Minibinder design against a bacterial DUF4240 domain-containing protein

Target sequence: MELADFWAIIQAVHDRSAGEMEAKCDRLQAVLAGLSVEEAIAFSQHFDALMDRAYHWPLWGAAYLLQGGCSDDAFSDFRASLISRGQQAYETALADPDAIDTSNFDEEVWFYEGFQYAVTDGVEAAVGFNPPRAQPHPSQPSGEEWQEDQLDQLLPRLAAAF

Starting binder sequence: SEEEEAEARERFIELLFEFADLRLELLELAERDGVGEEVKEKMKAAGRPGNLIKFFRNAPAKNPKKRDKIADRMEETLEEMQ

Backbone model:
Amino acid sequence: MELADFWAIIQAVHDRSAGEMEAKCDRLQAVLAGLSVEEAIAFSQHFDALMDRAYHWPLWGAAYLLQGGCSDDAFSDFRASLISRGQQAYETALADPDAIDTSNFDEEVWFYEGFQYAVTDGVEAAVGFNPPRAQPHPSQPSGEEWQEDQLDQLLPRLAAAF
Amino acid sequence: SEEEEAEARERFIELLFEFADLRLELLELAERDGVGEEVKEKMKAAGRPGNLIKFFRNAPAKNPKKRDKIADRMEETLEEMQ
Repeated sequence: MELADFWAIIQAVHDRSAGEMEAKCDRLQAVLAGLSVEEAIAFSQHFDALMDRAYHWPLWGAAYLLQGGCSDDAFSDFRASLISRGQQAYETALADPDAIDTSNFDEEVWFYEGFQYAVTDGVEAAVGFNPPRAQPHPSQPSGEEWQEDQLDQLLPRLAAAF
Repeated sequence: SEEEEAEARERFIELLFEFADLRLELLELAERDGVGEEVKEKMKAAGRPGNLIKFFRNAPAKNPKKRDKIADRMEETLEEMQ
């Protein structure tokens, strides 16, 4: 399974779920059940790699402003929920977190805990075990670390809106 | 070619989502037949998709003809994805 196949699955699940996260998680798991063992392992590793790439200080700053504070666990929920919205949402948010379109912001959707578990549970059901990660967890986020009092200057559009 | 890869991907996604829709439909029938929790438990312990289809065919059903048509289509989608 190529990364393009991963994103095609994510996009199709997103498009068919009408913005409802429980439906999105249920449909993802039904789709993963049709994958071969090798495909399900590759899916898991693409998801892990995208989660690791999104472990990024400027993106965390955006999540911090949107939620009014953001723990590491809340940032995991945010990153998984961002992946669930498709490649374009993911890539544009990472390229410029201050330019994230918040017109449809919904904290329960954008910080949804259930999506990363839907991936883990669906892959485990298809494979019979939790697959190993292809790469170790990053020890710290990429990009330049911020202090809380810098976020208004670093992310002025989001700071003005939230 | 890139065109052939894109067409193969579109067909794979189409079949995969048809399989998923059919699987959800079979689960809905099982719930109406009063065996939904047993089916959900076996789905969590799932192995290969072919084993799941075999389980559905052997489960009690109020409408076995409808269940078997859905299972037949699920098998066809798996064969084509291979």

All structures and binding effects described here are predicted by computation, and none has been measured in a laboratory.

Round 1. The mutation is I to N at binder position 13, in helix 1, where I13 rests against target A8 and I9. Entry note: this variant is predicted to bind about as tightly as the starting binder, which remains the working design. N13 makes no steady target contact, and other contacts shift: binder R9 gains a salt bridge with target E39, for example, while binder L16 loses target I9. Such gains and losses may roughly cancel.

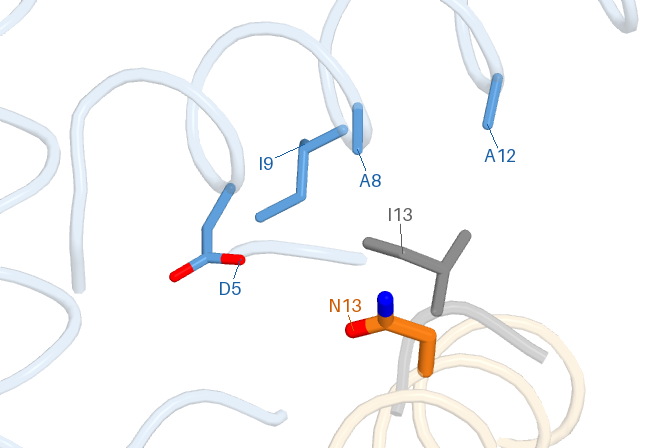
I to N at binder position 13, with the old side chain in gray, the new one in orange, and target D5, A8, I9 and A12 in blue. Throughout, dashed lines are the polar contacts of just the one model drawn; the text counts only contacts that most of the models share.

Round 2. The mutation is F to V at binder position 12, in helix 1, where the ring lies against target L35 and E39. Binding is examined for this variant, and the computed result is a loss relative to the working design, so F12 stays. V12 has no steady partner, and binder L16 and P49 lose target I9 and G34, respectively. Valine is probably too short to reach the surface that the ring covers.

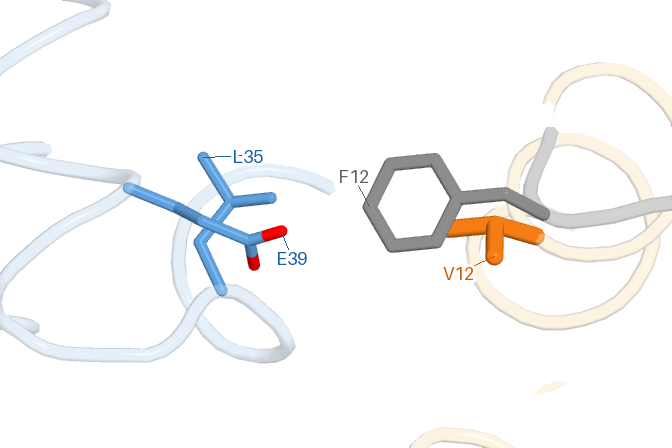
F to V at binder position 12, with target L35 and E39.

Round 3. The mutation is N to R at binder position 51, a helix 3 site with no steady target contact. My read on the prediction: probably no real difference in affinity, and N51 stays. R51 does not engage the target either, which likely explains why the added charge matters little. Binder P49 loses its contact with target G34 at no evident cost.

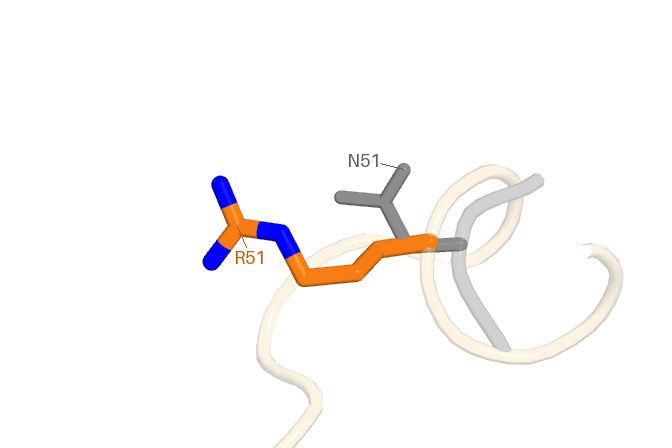
N to R at binder position 51, with no target residue close enough to draw.

Round 4. The mutation is F to I at binder position 17, in helix 1, where F17 touches target A12, V13, R16, R27 and V31. Entry note: the variant is predicted to bind about as tightly as the working design and is not carried forward. I17 keeps target A12, R16 and V31 but gives up V13 and R27, and binder L24 picks up R27. This largely nonpolar patch apparently does not require an aromatic ring.

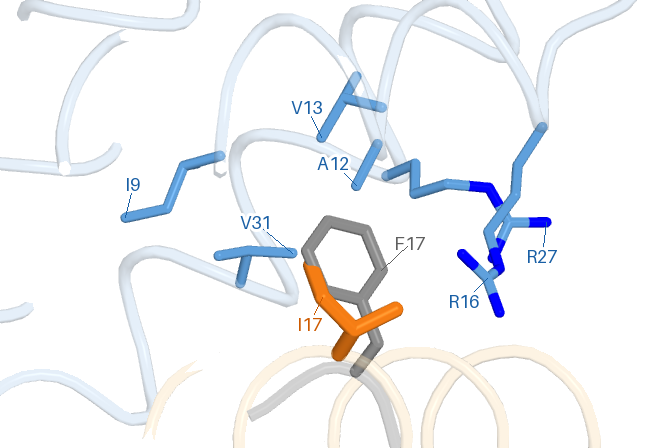
F to I at binder position 17, with target I9, A12, V13, R16, R27 and V31.

Round 5. The mutation is A to I at binder position 20, in helix 1, where the methyl group sits against target A30 and V31. The computed result for binding is a large loss relative to the working design, so A20 stays. The variant cannot be placed on the target with confidence. The helices probably approach too closely here to admit a bulky, branched side chain.

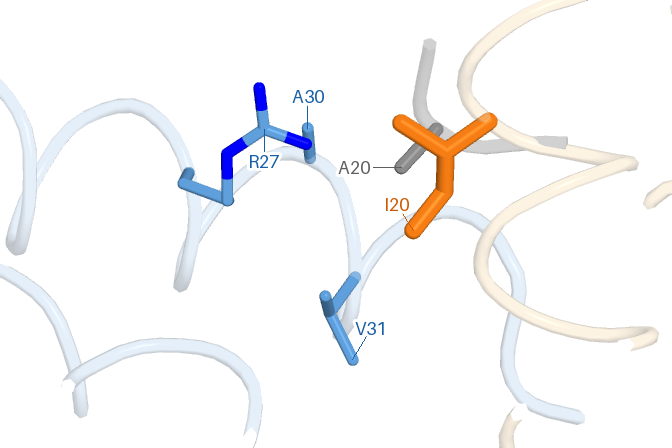
A to I at binder position 20, with target R27, A30 and V31.

Round 6. The mutation is F to R at binder position 17, replacing the ring that contacts target A12, V13, R16, R27 and V31. My read on the prediction: a large loss in affinity, and the mutation is dropped. No reliable bound arrangement emerges. Arginine would bring a positive charge onto nonpolar surface beside target R16 and R27, so both charge burial and repulsion are plausible costs.

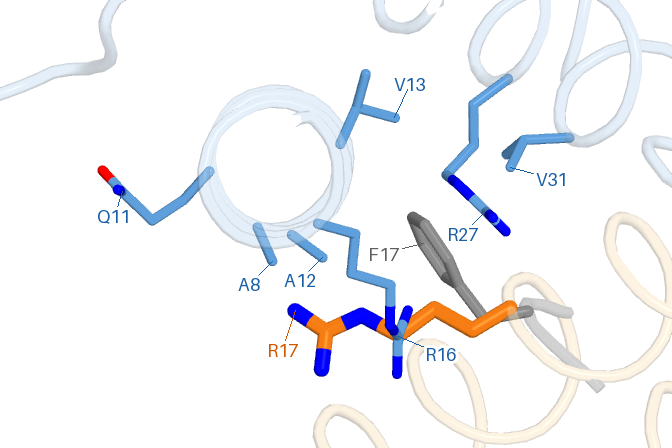
F to R at binder position 17, overlaid on the earlier design's pose, with target residues including A12, V13, R16, R27 and V31.

Round 7. The mutation is R to E at binder position 9, in helix 1, where R9 lies along target A4, D5 and A8 and forms a salt bridge with D5. Entry note: the variant is predicted to bind less tightly than the working design, which keeps R9. E9 puts a negative charge near target D5, and binder I13 loses target A8. Trading an attractive charge pair for a repulsive one is the likely cause.

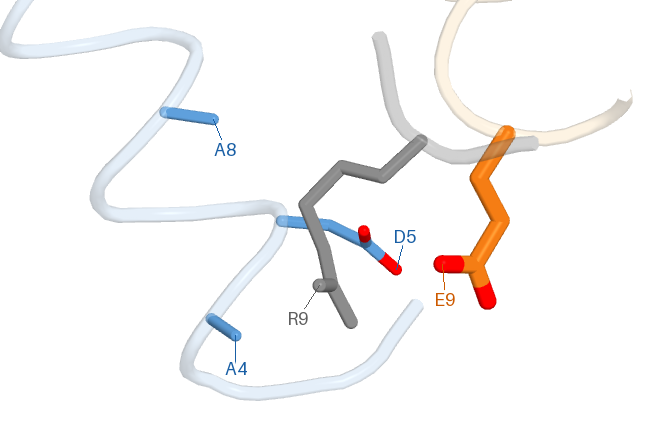
R to E at binder position 9, with target A4, D5 and A8.

Round 8. The mutation is D to P at binder position 21, in helix 1, where D21 forms a salt bridge with target R27. Modelled binding shows a large loss relative to the working design, so D21 stays. The variant has no dependable placement on the target. Proline removes the charge and also lacks the backbone NH needed for helical hydrogen bonding. Either could matter, and this round cannot separate them.

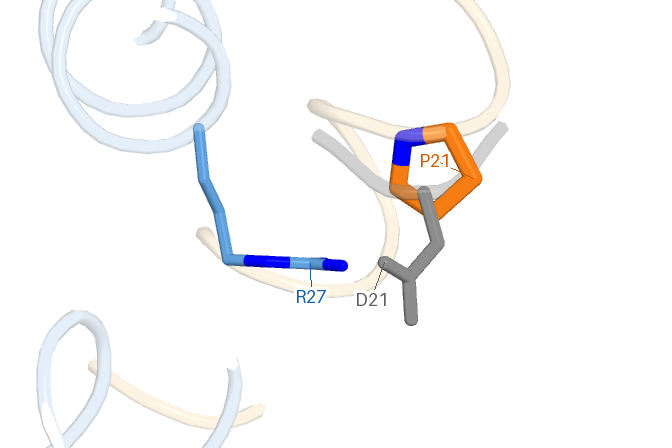
D to P at binder position 21, with target R27.

Round 9. The mutation is L to M at binder position 24, in helix 1, where L24 touches target A30. My read on the prediction: probably a gain in affinity, and M24 enters the working design. M24 still touches A30, while binder G47, in a loop, gains a backbone-to-backbone hydrogen bond with target A125. The flexible, unbranched methionine may let the binder settle so that this loop reaches the target.

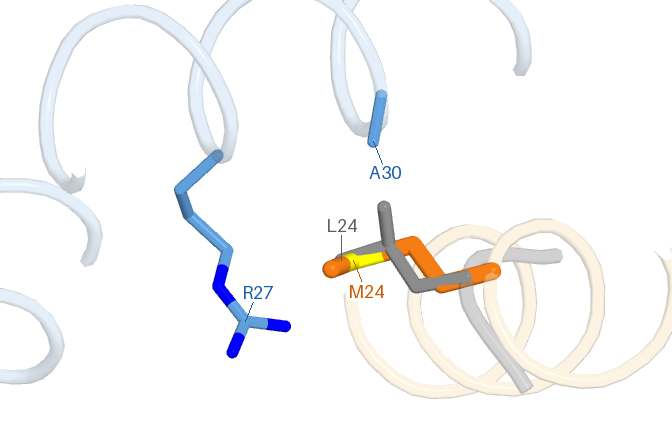
L to M at binder position 24, with target R27 and A30.

Round 10. The mutation is P to V at binder position 49, early in helix 3, where the proline ring meets target G34. Entry note: the variant is expected to bind far less tightly than the working design, so P49 stays. Its position on the target is uncertain. Since the G34 contact disappears without penalty in rounds 3 and 4, proline's larger role may be to shape the backbone where the loop enters the helix.

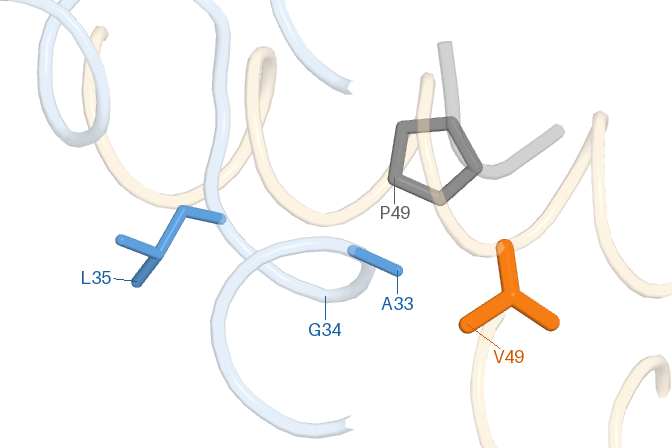
P to V at binder position 49, overlaid on the earlier design's pose, with target A33, G34 and L35.

Round 11. The mutation is R to L at binder position 9, replacing the arginine that touches target A4 and A8 and pairs with D5. Binding is examined, and the computed result is a loss relative to the working design, so R9 stays again. L9 touches target D5 and A8 but misses A4 and cannot form a salt bridge. Together with round 7, this suggests that the positive charge itself contributes.

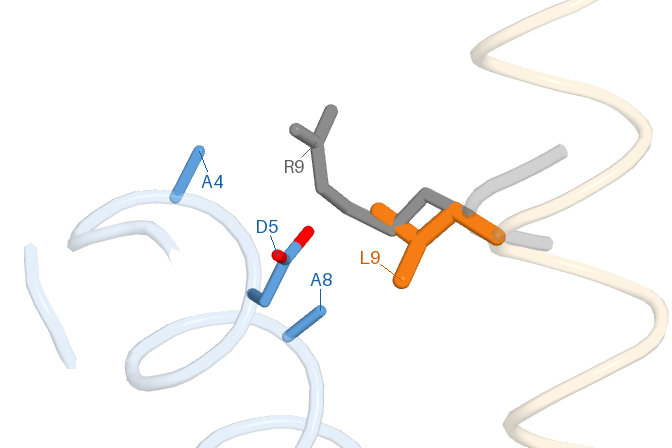
R to L at binder position 9, with target A4, D5 and A8.

Round 12. The mutation is L to Y at binder position 78, in helix 4, where L78 only grazes target G34. My read on the prediction: probably a loss in affinity, and L78 is kept. Y78 makes no steady target contact. Binder F19 loses target A33, binder P49 loses target G34, and the hydrogen bond from binder G47 to target A125 disappears. The larger tyrosine may disturb the binder's own packing and displace these residues.

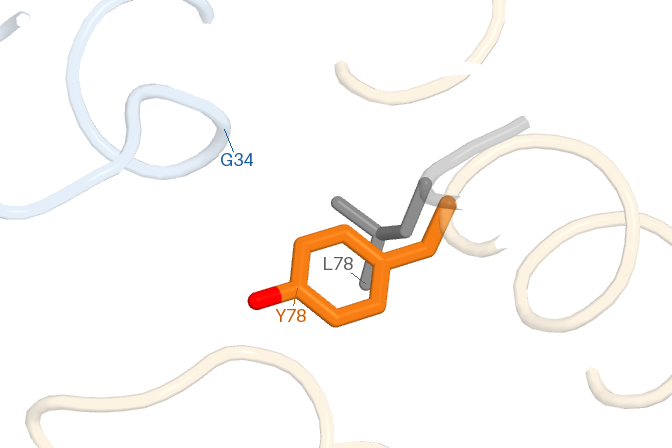
L to Y at binder position 78, with target G34.

Round 13. The mutation is I to V at binder position 13, shortening the side chain that meets target A8 and I9. Entry note: the variant is predicted to bind about as tightly as the working design, which retains I13. V13 keeps only the contact with A8. With asparagine also tolerated, the exact fit here seems to matter little.

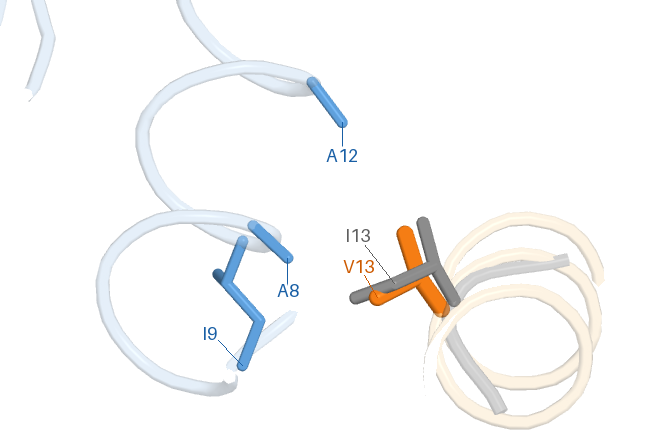
I to V at binder position 13, with target A8, I9 and A12.

Round 14. The mutation is F to M at binder position 17, where the ring spans target A12, V13, R16, R27 and V31. The computed result for binding is a large gain over the working design, and M17 is carried forward alongside M24. M17 touches target A12, R16 and V31, and binder P49 loses target G34. Isoleucine has the same partners in round 4 without a gain, so the contacts alone do not explain the result. Methionine may conform better to the patch, although the binder now also differs at position 24.

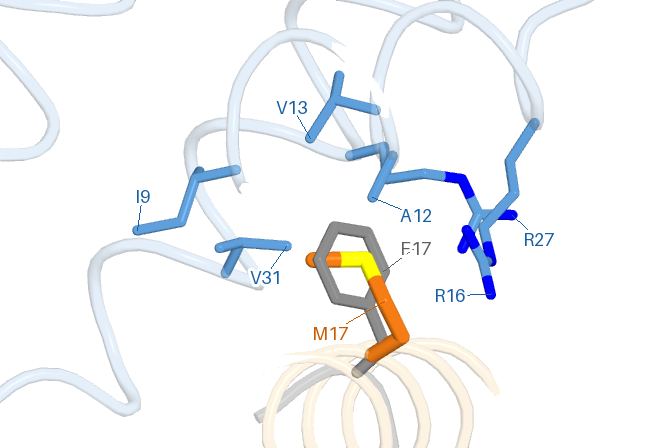
F to M at binder position 17, with target I9, A12, V13, R16, R27 and V31.

Round 15. The mutation is R to L at binder position 23, in helix 1, where R23 lies against target A30 and A33. My read on the prediction: probably a gain in affinity, and L23 joins the working design. L23 touches only A30, but binder M17 now reaches target V13, binder P49 regains target G34, and binder A46 adds a backbone-to-backbone hydrogen bond with target A125. Leucine may suit this alanine surface better than a long, charged side chain, allowing closer seating elsewhere.

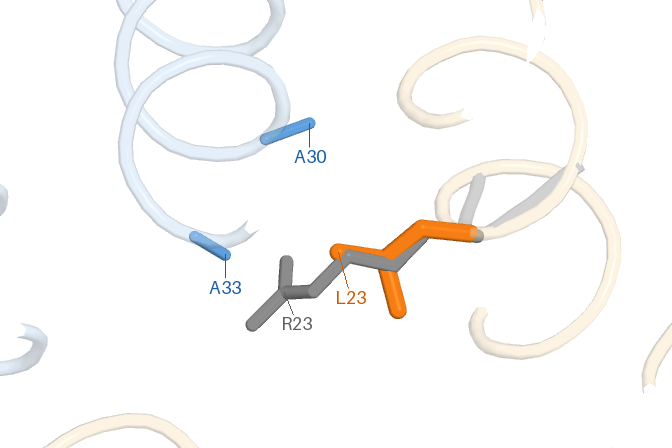
R to L at binder position 23, with target A30 and A33.

The best design overall is the one from round 15, combining F to M at position 17, R to L at position 23 and L to M at position 24. It is predicted to bind far better than the starting binder, and its interface is modelled with confidence.

Final binder sequence: SEEEEAEARERFIELLMEFADLLMELLELAERDGVGEEVKEKMKAAGRPGNLIKFFRNAPAKNPKKRDKIADRMEETLEEMQ

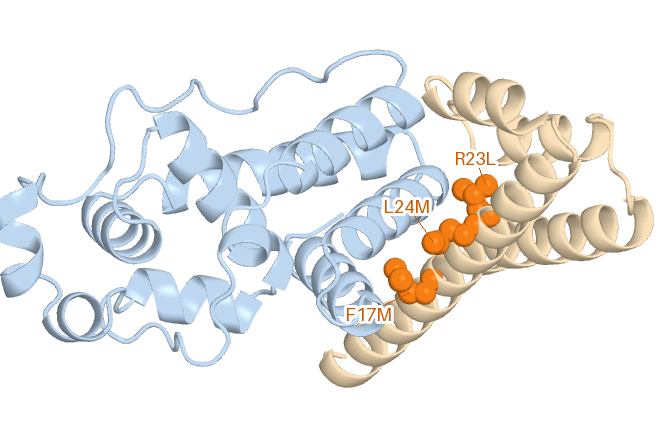
The final complex, with the target in pale blue, the binder in pale orange and the side chains that differ from the start as orange spheres.

For this target, the predictions favor a mostly nonpolar face on binder helix 1, with charged partners for target D5 and R27. They prefer methionine at binder position 17 against target A12, V13, R16 and V31, and a small alanine at position 20 against target A30 and V31. Around target A30, they favor leucine at binder position 23 and methionine at 24. Binder R9 supplies the positive partner for D5, and binder D21 the negative partner for R27, though the value of the latter charge is not isolated.

Binder L16 and F19 add nonpolar contacts around target G34 but are never varied. Outside helix 1, the favored design keeps P49 and L78, and its loop residues A46 and G47 hydrogen bond through the backbone to target A125. Phenylalanine is preferred to valine at binder position 12, although it is not among the final steady contacts. Binder positions 13 and 51 tolerate the substitutions tried.

The predictions argue against bulk at binder position 20, positive charge at 17, an acidic or nonpolar replacement at 9, proline within helix 1 at 21, valine at 49 and tyrosine at 78.